Client: The target is the large subunit of molybdopterin converting factor from Corynebacterium: MSTNPADPSYVAQDTGVLLGAEISNQPLQAPDISTPTMGAVVRFDGIVRNHDGGHGGVELLTYTCHPSAPQRIQEVAEEVLKDHPDVRLWCAHRIGDLQVGDAAFIVLAASAHRQAAFDAASTLADRVKAEVPIWKEQQFNDGNATWVGLE

The starting minibinder is: MTPKELKELNEKLLKAAAKAAEKAGFTVTYNKSVPALANAERKDGLRLWVWAENGKIRIGEAPDNY

Consultant: All structures and binding changes here are computed predictions, not observations.

Client: Is N65I an improvement or a regression over the starting design?

Consultant: A large predicted improvement. In a binder loop, Asn65 hydrogen-bonds to the backbone of the target's Ile47, whereas Ile65 packs against Gly46 and Ala104. This patch seems to prefer nonpolar cover, even though binder Asp64 loses its salt bridge to target Lys136. This candidate becomes the reference, the design we build on.

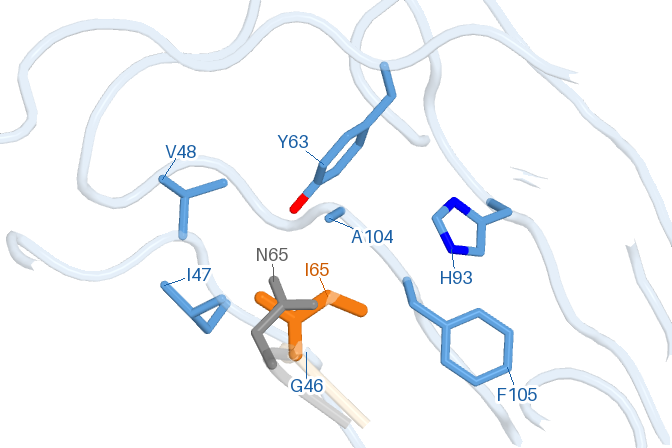
N65I, old side chain gray and new orange, with target residues including Gly46, Ile47 and Ala104 in blue. Throughout, dashed lines are the polar contacts of just the one model drawn; the discussion ignores those that don't recur across predictions.

Client: How would binding shift with S33V?

Consultant: It would probably strengthen. Loop residue Ser33 hydrogen-bonds to and packs against the target's helical Arg72. Valine keeps only the packing, perhaps fitting arginine's hydrocarbon stem better. Val33 joins the reference.

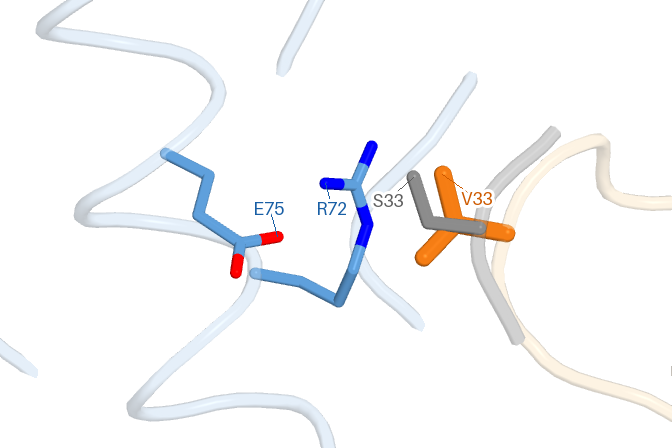
S33V beside target Arg72 and Glu75.

Client: Might N39F be expected to bind more poorly?

Consultant: Yes, much more poorly. Asn39, on the binder's second strand, has no steady target contact, and phenylalanine only grazes the target's Lys129 and Ala130. Its bulk may disturb binder Arg47, which loses its hydrogen bond to the Lys129 backbone. Asn39 stays.

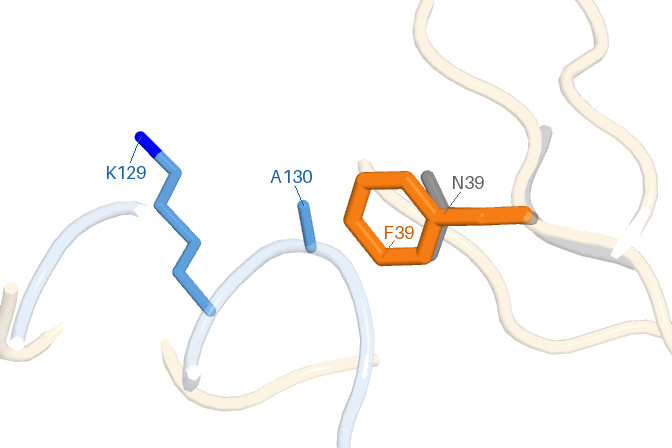
N39F near target Lys129 and Ala130.

Client: Does V33I+P63L weaken or strengthen binding?

Consultant: It weakens predicted binding sharply. Ile33 still meets the target's Arg72, and loop residue Leu63 adds Trp135 to proline's partners, Tyr63 and Ile134. However, binder Asn31 and Ile65 lose contact with the target's Glu131 and Ala104, respectively. Proline's rigidity may matter, but neither substitution can be blamed alone. Both are dropped.

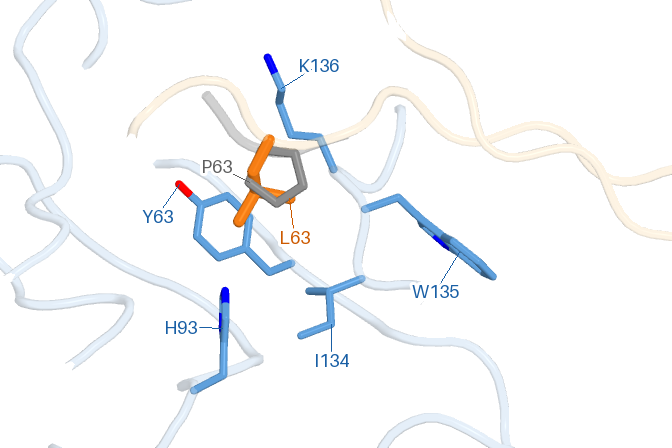
P63L near target Tyr63, Ile134 and Trp135.

Client: Is L48F a step up or down from the reference?

Consultant: A step down, in the prediction. On the binder's third strand, leucine rests against the target's Val148, while phenylalanine meets Trp147 instead. New contacts appear elsewhere too, so the loss has no evident explanation. Leu48 stays.

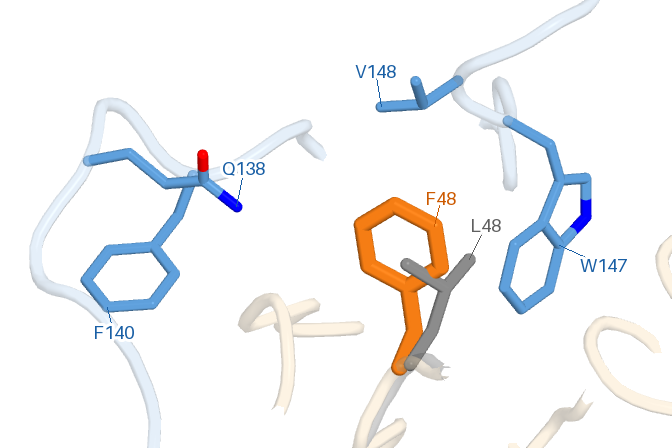
L48F near target Trp147 and Val148.

Client: What would D64E+Y66R do to binding?

Consultant: It would likely weaken greatly. At the binder's tail, Glu64 loses aspartate's salt bridge to the target's Arg49 yet remains near the like-charged Asp52. Tyr66 hydrogen-bonds to the target's His93 and packs against it, Phe105 and Lys129; arginine merely brushes Phe44. Either loss could be responsible, and neither substitution is kept.

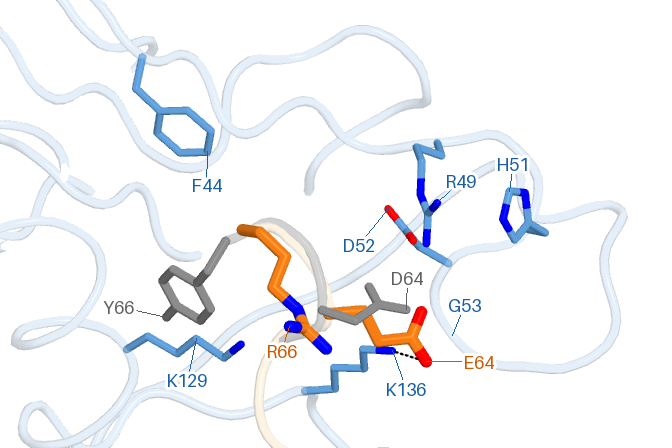
D64E+Y66R near target Phe44, Arg49, Asp52 and Lys129.

Client: Should we expect poorer binding from I59P?

Consultant: Yes, poorer binding is expected. Ile59, on the binder's fourth strand, only skims the target around Phe140. Proline gains packing against Trp147, but binder Asn31 loses its hydrogen bond to target Glu131. Proline's constrained backbone plausibly distorts the strand, so we keep isoleucine.

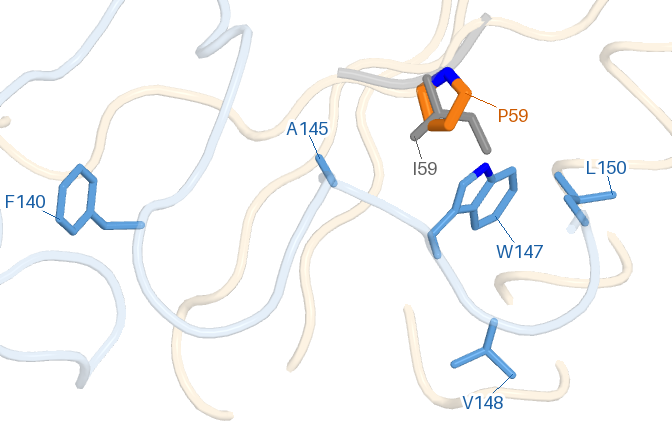
I59P near target Phe140 and Trp147.

Client: Does R47K strengthen binding or weaken it?

Consultant: The prediction is far weaker binding. From the binder's third strand, Arg47 packs against the target's Lys129 and hydrogen-bonds to its backbone despite their like charges. Lysine hardly reaches it, suggesting that arginine's length and guanidinium group matter more than charge. Arg47 stays.

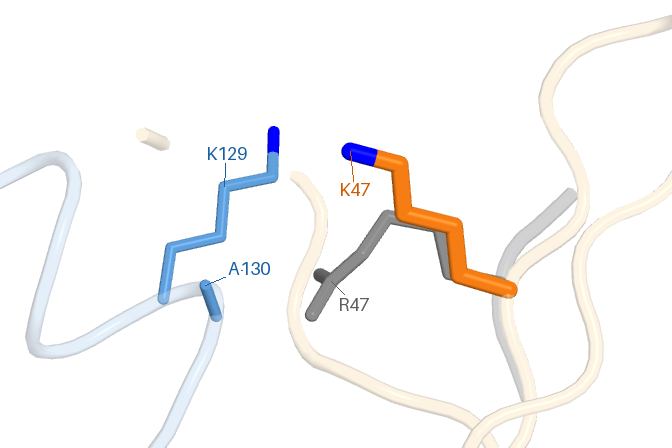
R47K beside target Lys129 and Ala130.

Client: Is A20G an improvement or a regression?

Consultant: A predicted regression. Ala20, in the binder's first helix, packs against the target's Leu150, while glycine scarcely contacts Gly149. Removing the methyl group probably costs both packing and helix stability, so alanine remains.

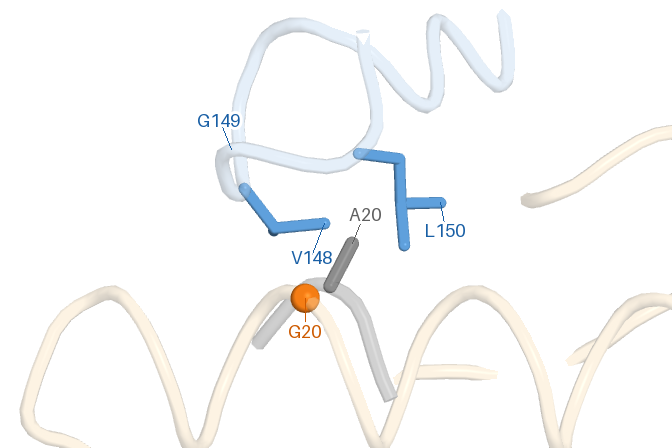
A20G near target Gly149 and Leu150.

Client: How would binding respond to A62I?

Consultant: It would likely fall steeply. Loop residue Ala62 sits lightly against the target's Ile134, Trp135 and Lys136. Isoleucine packs on Lys129, but binder Asn31 and Arg47 lose their hydrogen bonds to the target backbone, and Ile65 leaves Ala104. The larger side chain may push the binder out of position. Ala62 stays.

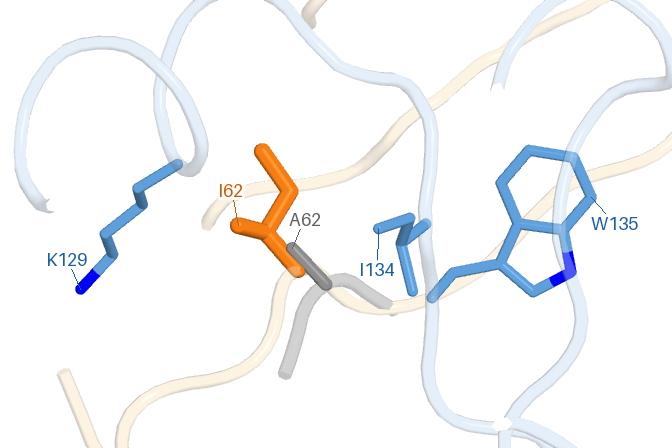
A62I near target Lys129, Ile134 and Trp135.

Client: Might A24R+G60A bind more poorly?

Consultant: No; it should bind better. In the binder's first helix, Ala24 barely meets the target's Gly149, whereas arginine lies against Trp147. On the fourth strand, alanine turns glycine's glancing contact with the target's Trp135 and Gln139 into packing. Binder Trp51 also reaches Gln139, and Ile59 pairs its backbone with target Phe140. The credit cannot be divided, and both substitutions enter the reference.

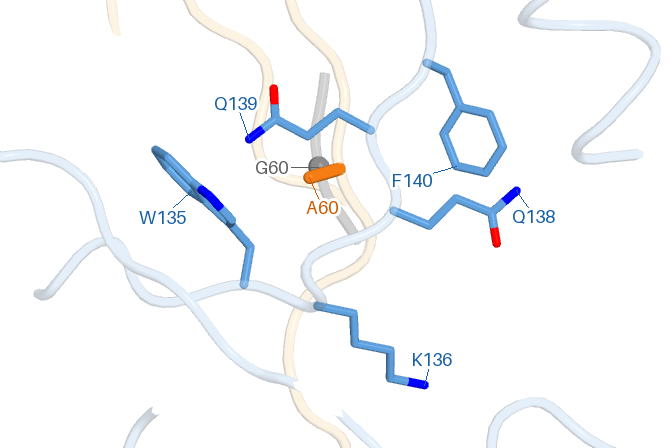
G60A near target Trp135, Gln139 and Phe140.

Client: Does R58M weaken or strengthen binding?

Consultant: Neither; predicted binding is steady. On the fourth strand, arginine and methionine both just graze the target around Phe140, so this side chain probably contributes little. The reference keeps Arg58.

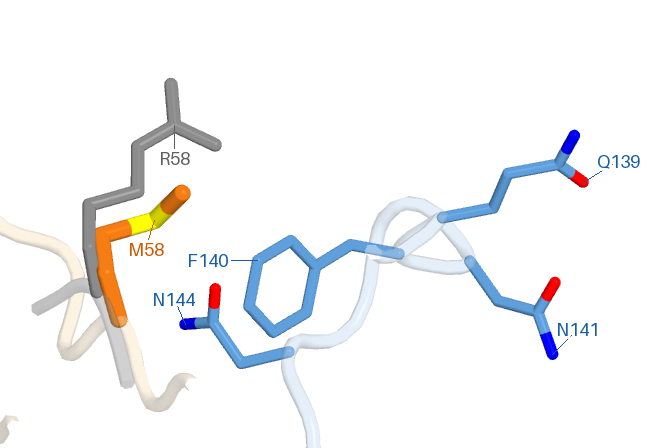
R58M near target Gln139, Phe140 and Asn141.

Client: Is R24K better or worse than the reference?

Consultant: Neither; it is predicted to perform on par. Lysine loosens arginine's helix-side packing against the target's Trp147, and binder Ile59 loses its contacts with Phe140. Those interactions appear dispensable here, though with no gain, Arg24 stays.

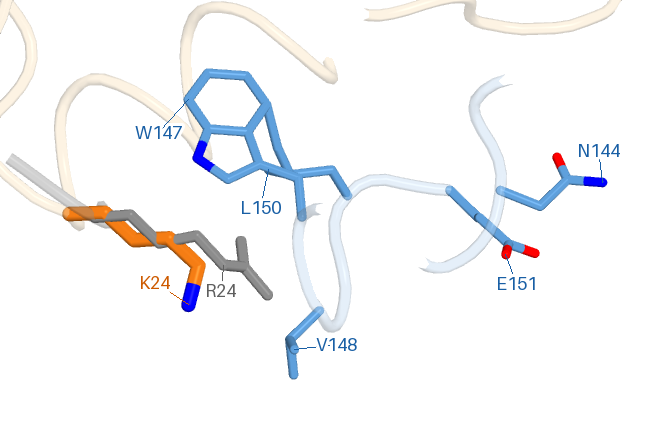
R24K near target Trp147, Val148 and Leu150.

Client: How would binding shift if the binder took on P63E?

Consultant: It would probably weaken severely. In the reference, binder Pro63 nestles against the target's Tyr63, Ile134 and Trp135; glutamate retains only the tyrosine. A charge likely suits this nonpolar patch badly. Since the Leu63 candidate also fares poorly, proline's shape may count too. Pro63 stays.

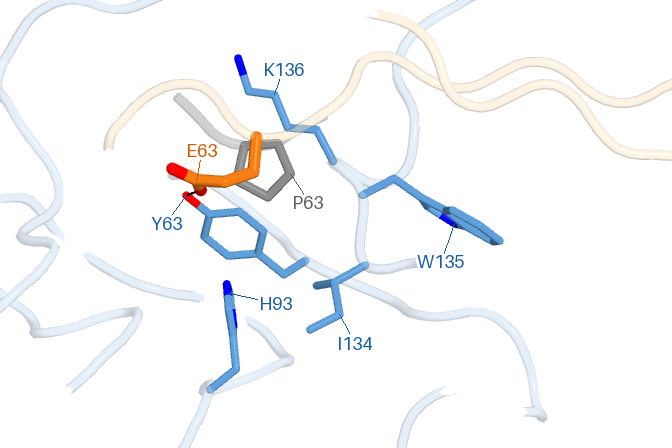
P63E near target Tyr63, Ile134 and Trp135.

Client: Would you expect A60W to bind more poorly?

Consultant: No; binding should be similar. Tryptophan packs against the same target residues as alanine, Trp135 and Gln139, while binder Trp51 trades Gln139 for His66 and Pro67. This strand position seems to accommodate bulk without rewarding it, so Ala60 remains.

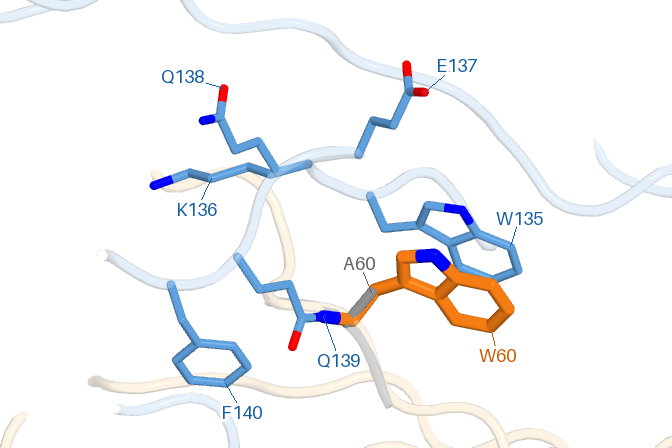
A60W near target Trp135 and Gln139.

Client: Does I59L strengthen or weaken binding?

Consultant: Neither, in the prediction. Leucine keeps isoleucine's packing against the target's Trp147 and gains Asn141, but gives up Phe140, including the backbone hydrogen bond. Unlike proline, a similar aliphatic residue appears acceptable in this strand. Ile59 stays.

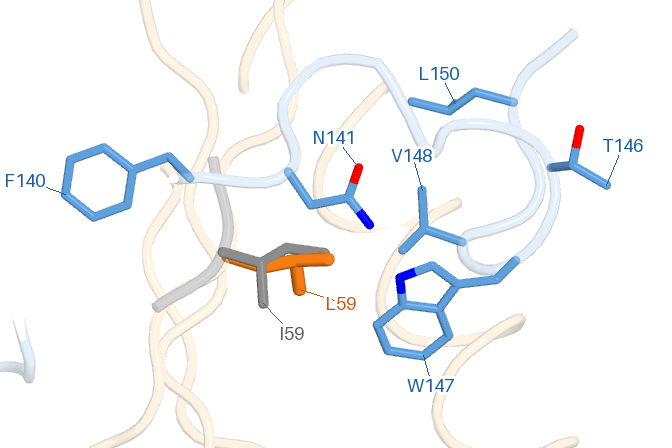
I59L near target Phe140, Asn141 and Trp147.

Client: Which design comes out best overall?

Consultant: The one carrying A24R+S33V+G60A+N65I, predicted to bind far better than the start, with a confidently modelled interface: MTPKELKELNEKLLKAAAKAAEKRGFTVTYNKVVPALANAERKDGLRLWVWAENGKIRIAEAPDIY

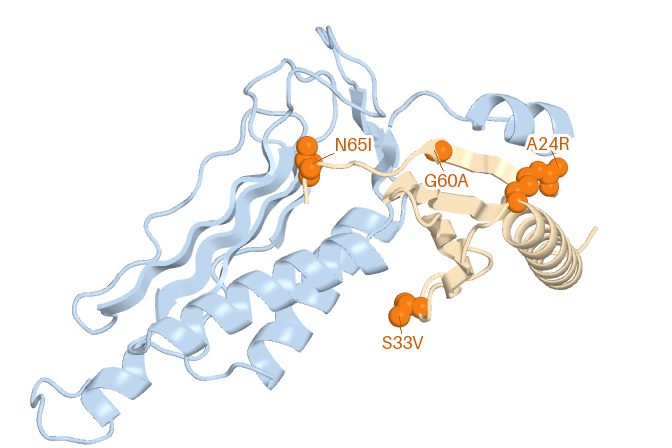
The final complex, target pale blue and binder pale orange, with side chains that differ from the start as orange spheres.

Client: What does this target want from a binder?

Consultant: The predictions favor nonpolar packing supported by precise polar contacts. At the binder's tail, they favor Pro63 against the target's Tyr63, Ile134 and Trp135, and hydrophobic Ile65 over Gly46 and Ala104. Binder Asp64 and Tyr66, tested only together, supply a salt bridge to the target's Arg49 and aromatic packing by His93 and Phe105. Elsewhere, a small nonpolar residue at binder position 33 suits target Arg72, and arginine at 47 reaches the Lys129 backbone.

Binder Trp49 covers the target from Ala130 to Trp135, and Glu61 pairs with Lys136, although neither is varied. Near the target's Trp147 and Leu150, the predictions favor keeping binder Ala20 and Leu48. Arg24 and Ala60 help as a pair, yet lysine at 24, tryptophan at 60, methionine at 58 and leucine at 59 are each tolerated.

The changes predicted to hurt are added bulk at binder positions 39 and 62, phenylalanine at 48, glycine at 20, proline at 59, lysine at 47 and glutamate at 63. An extra local contact is no assurance of better predicted binding, especially when established contacts elsewhere give way.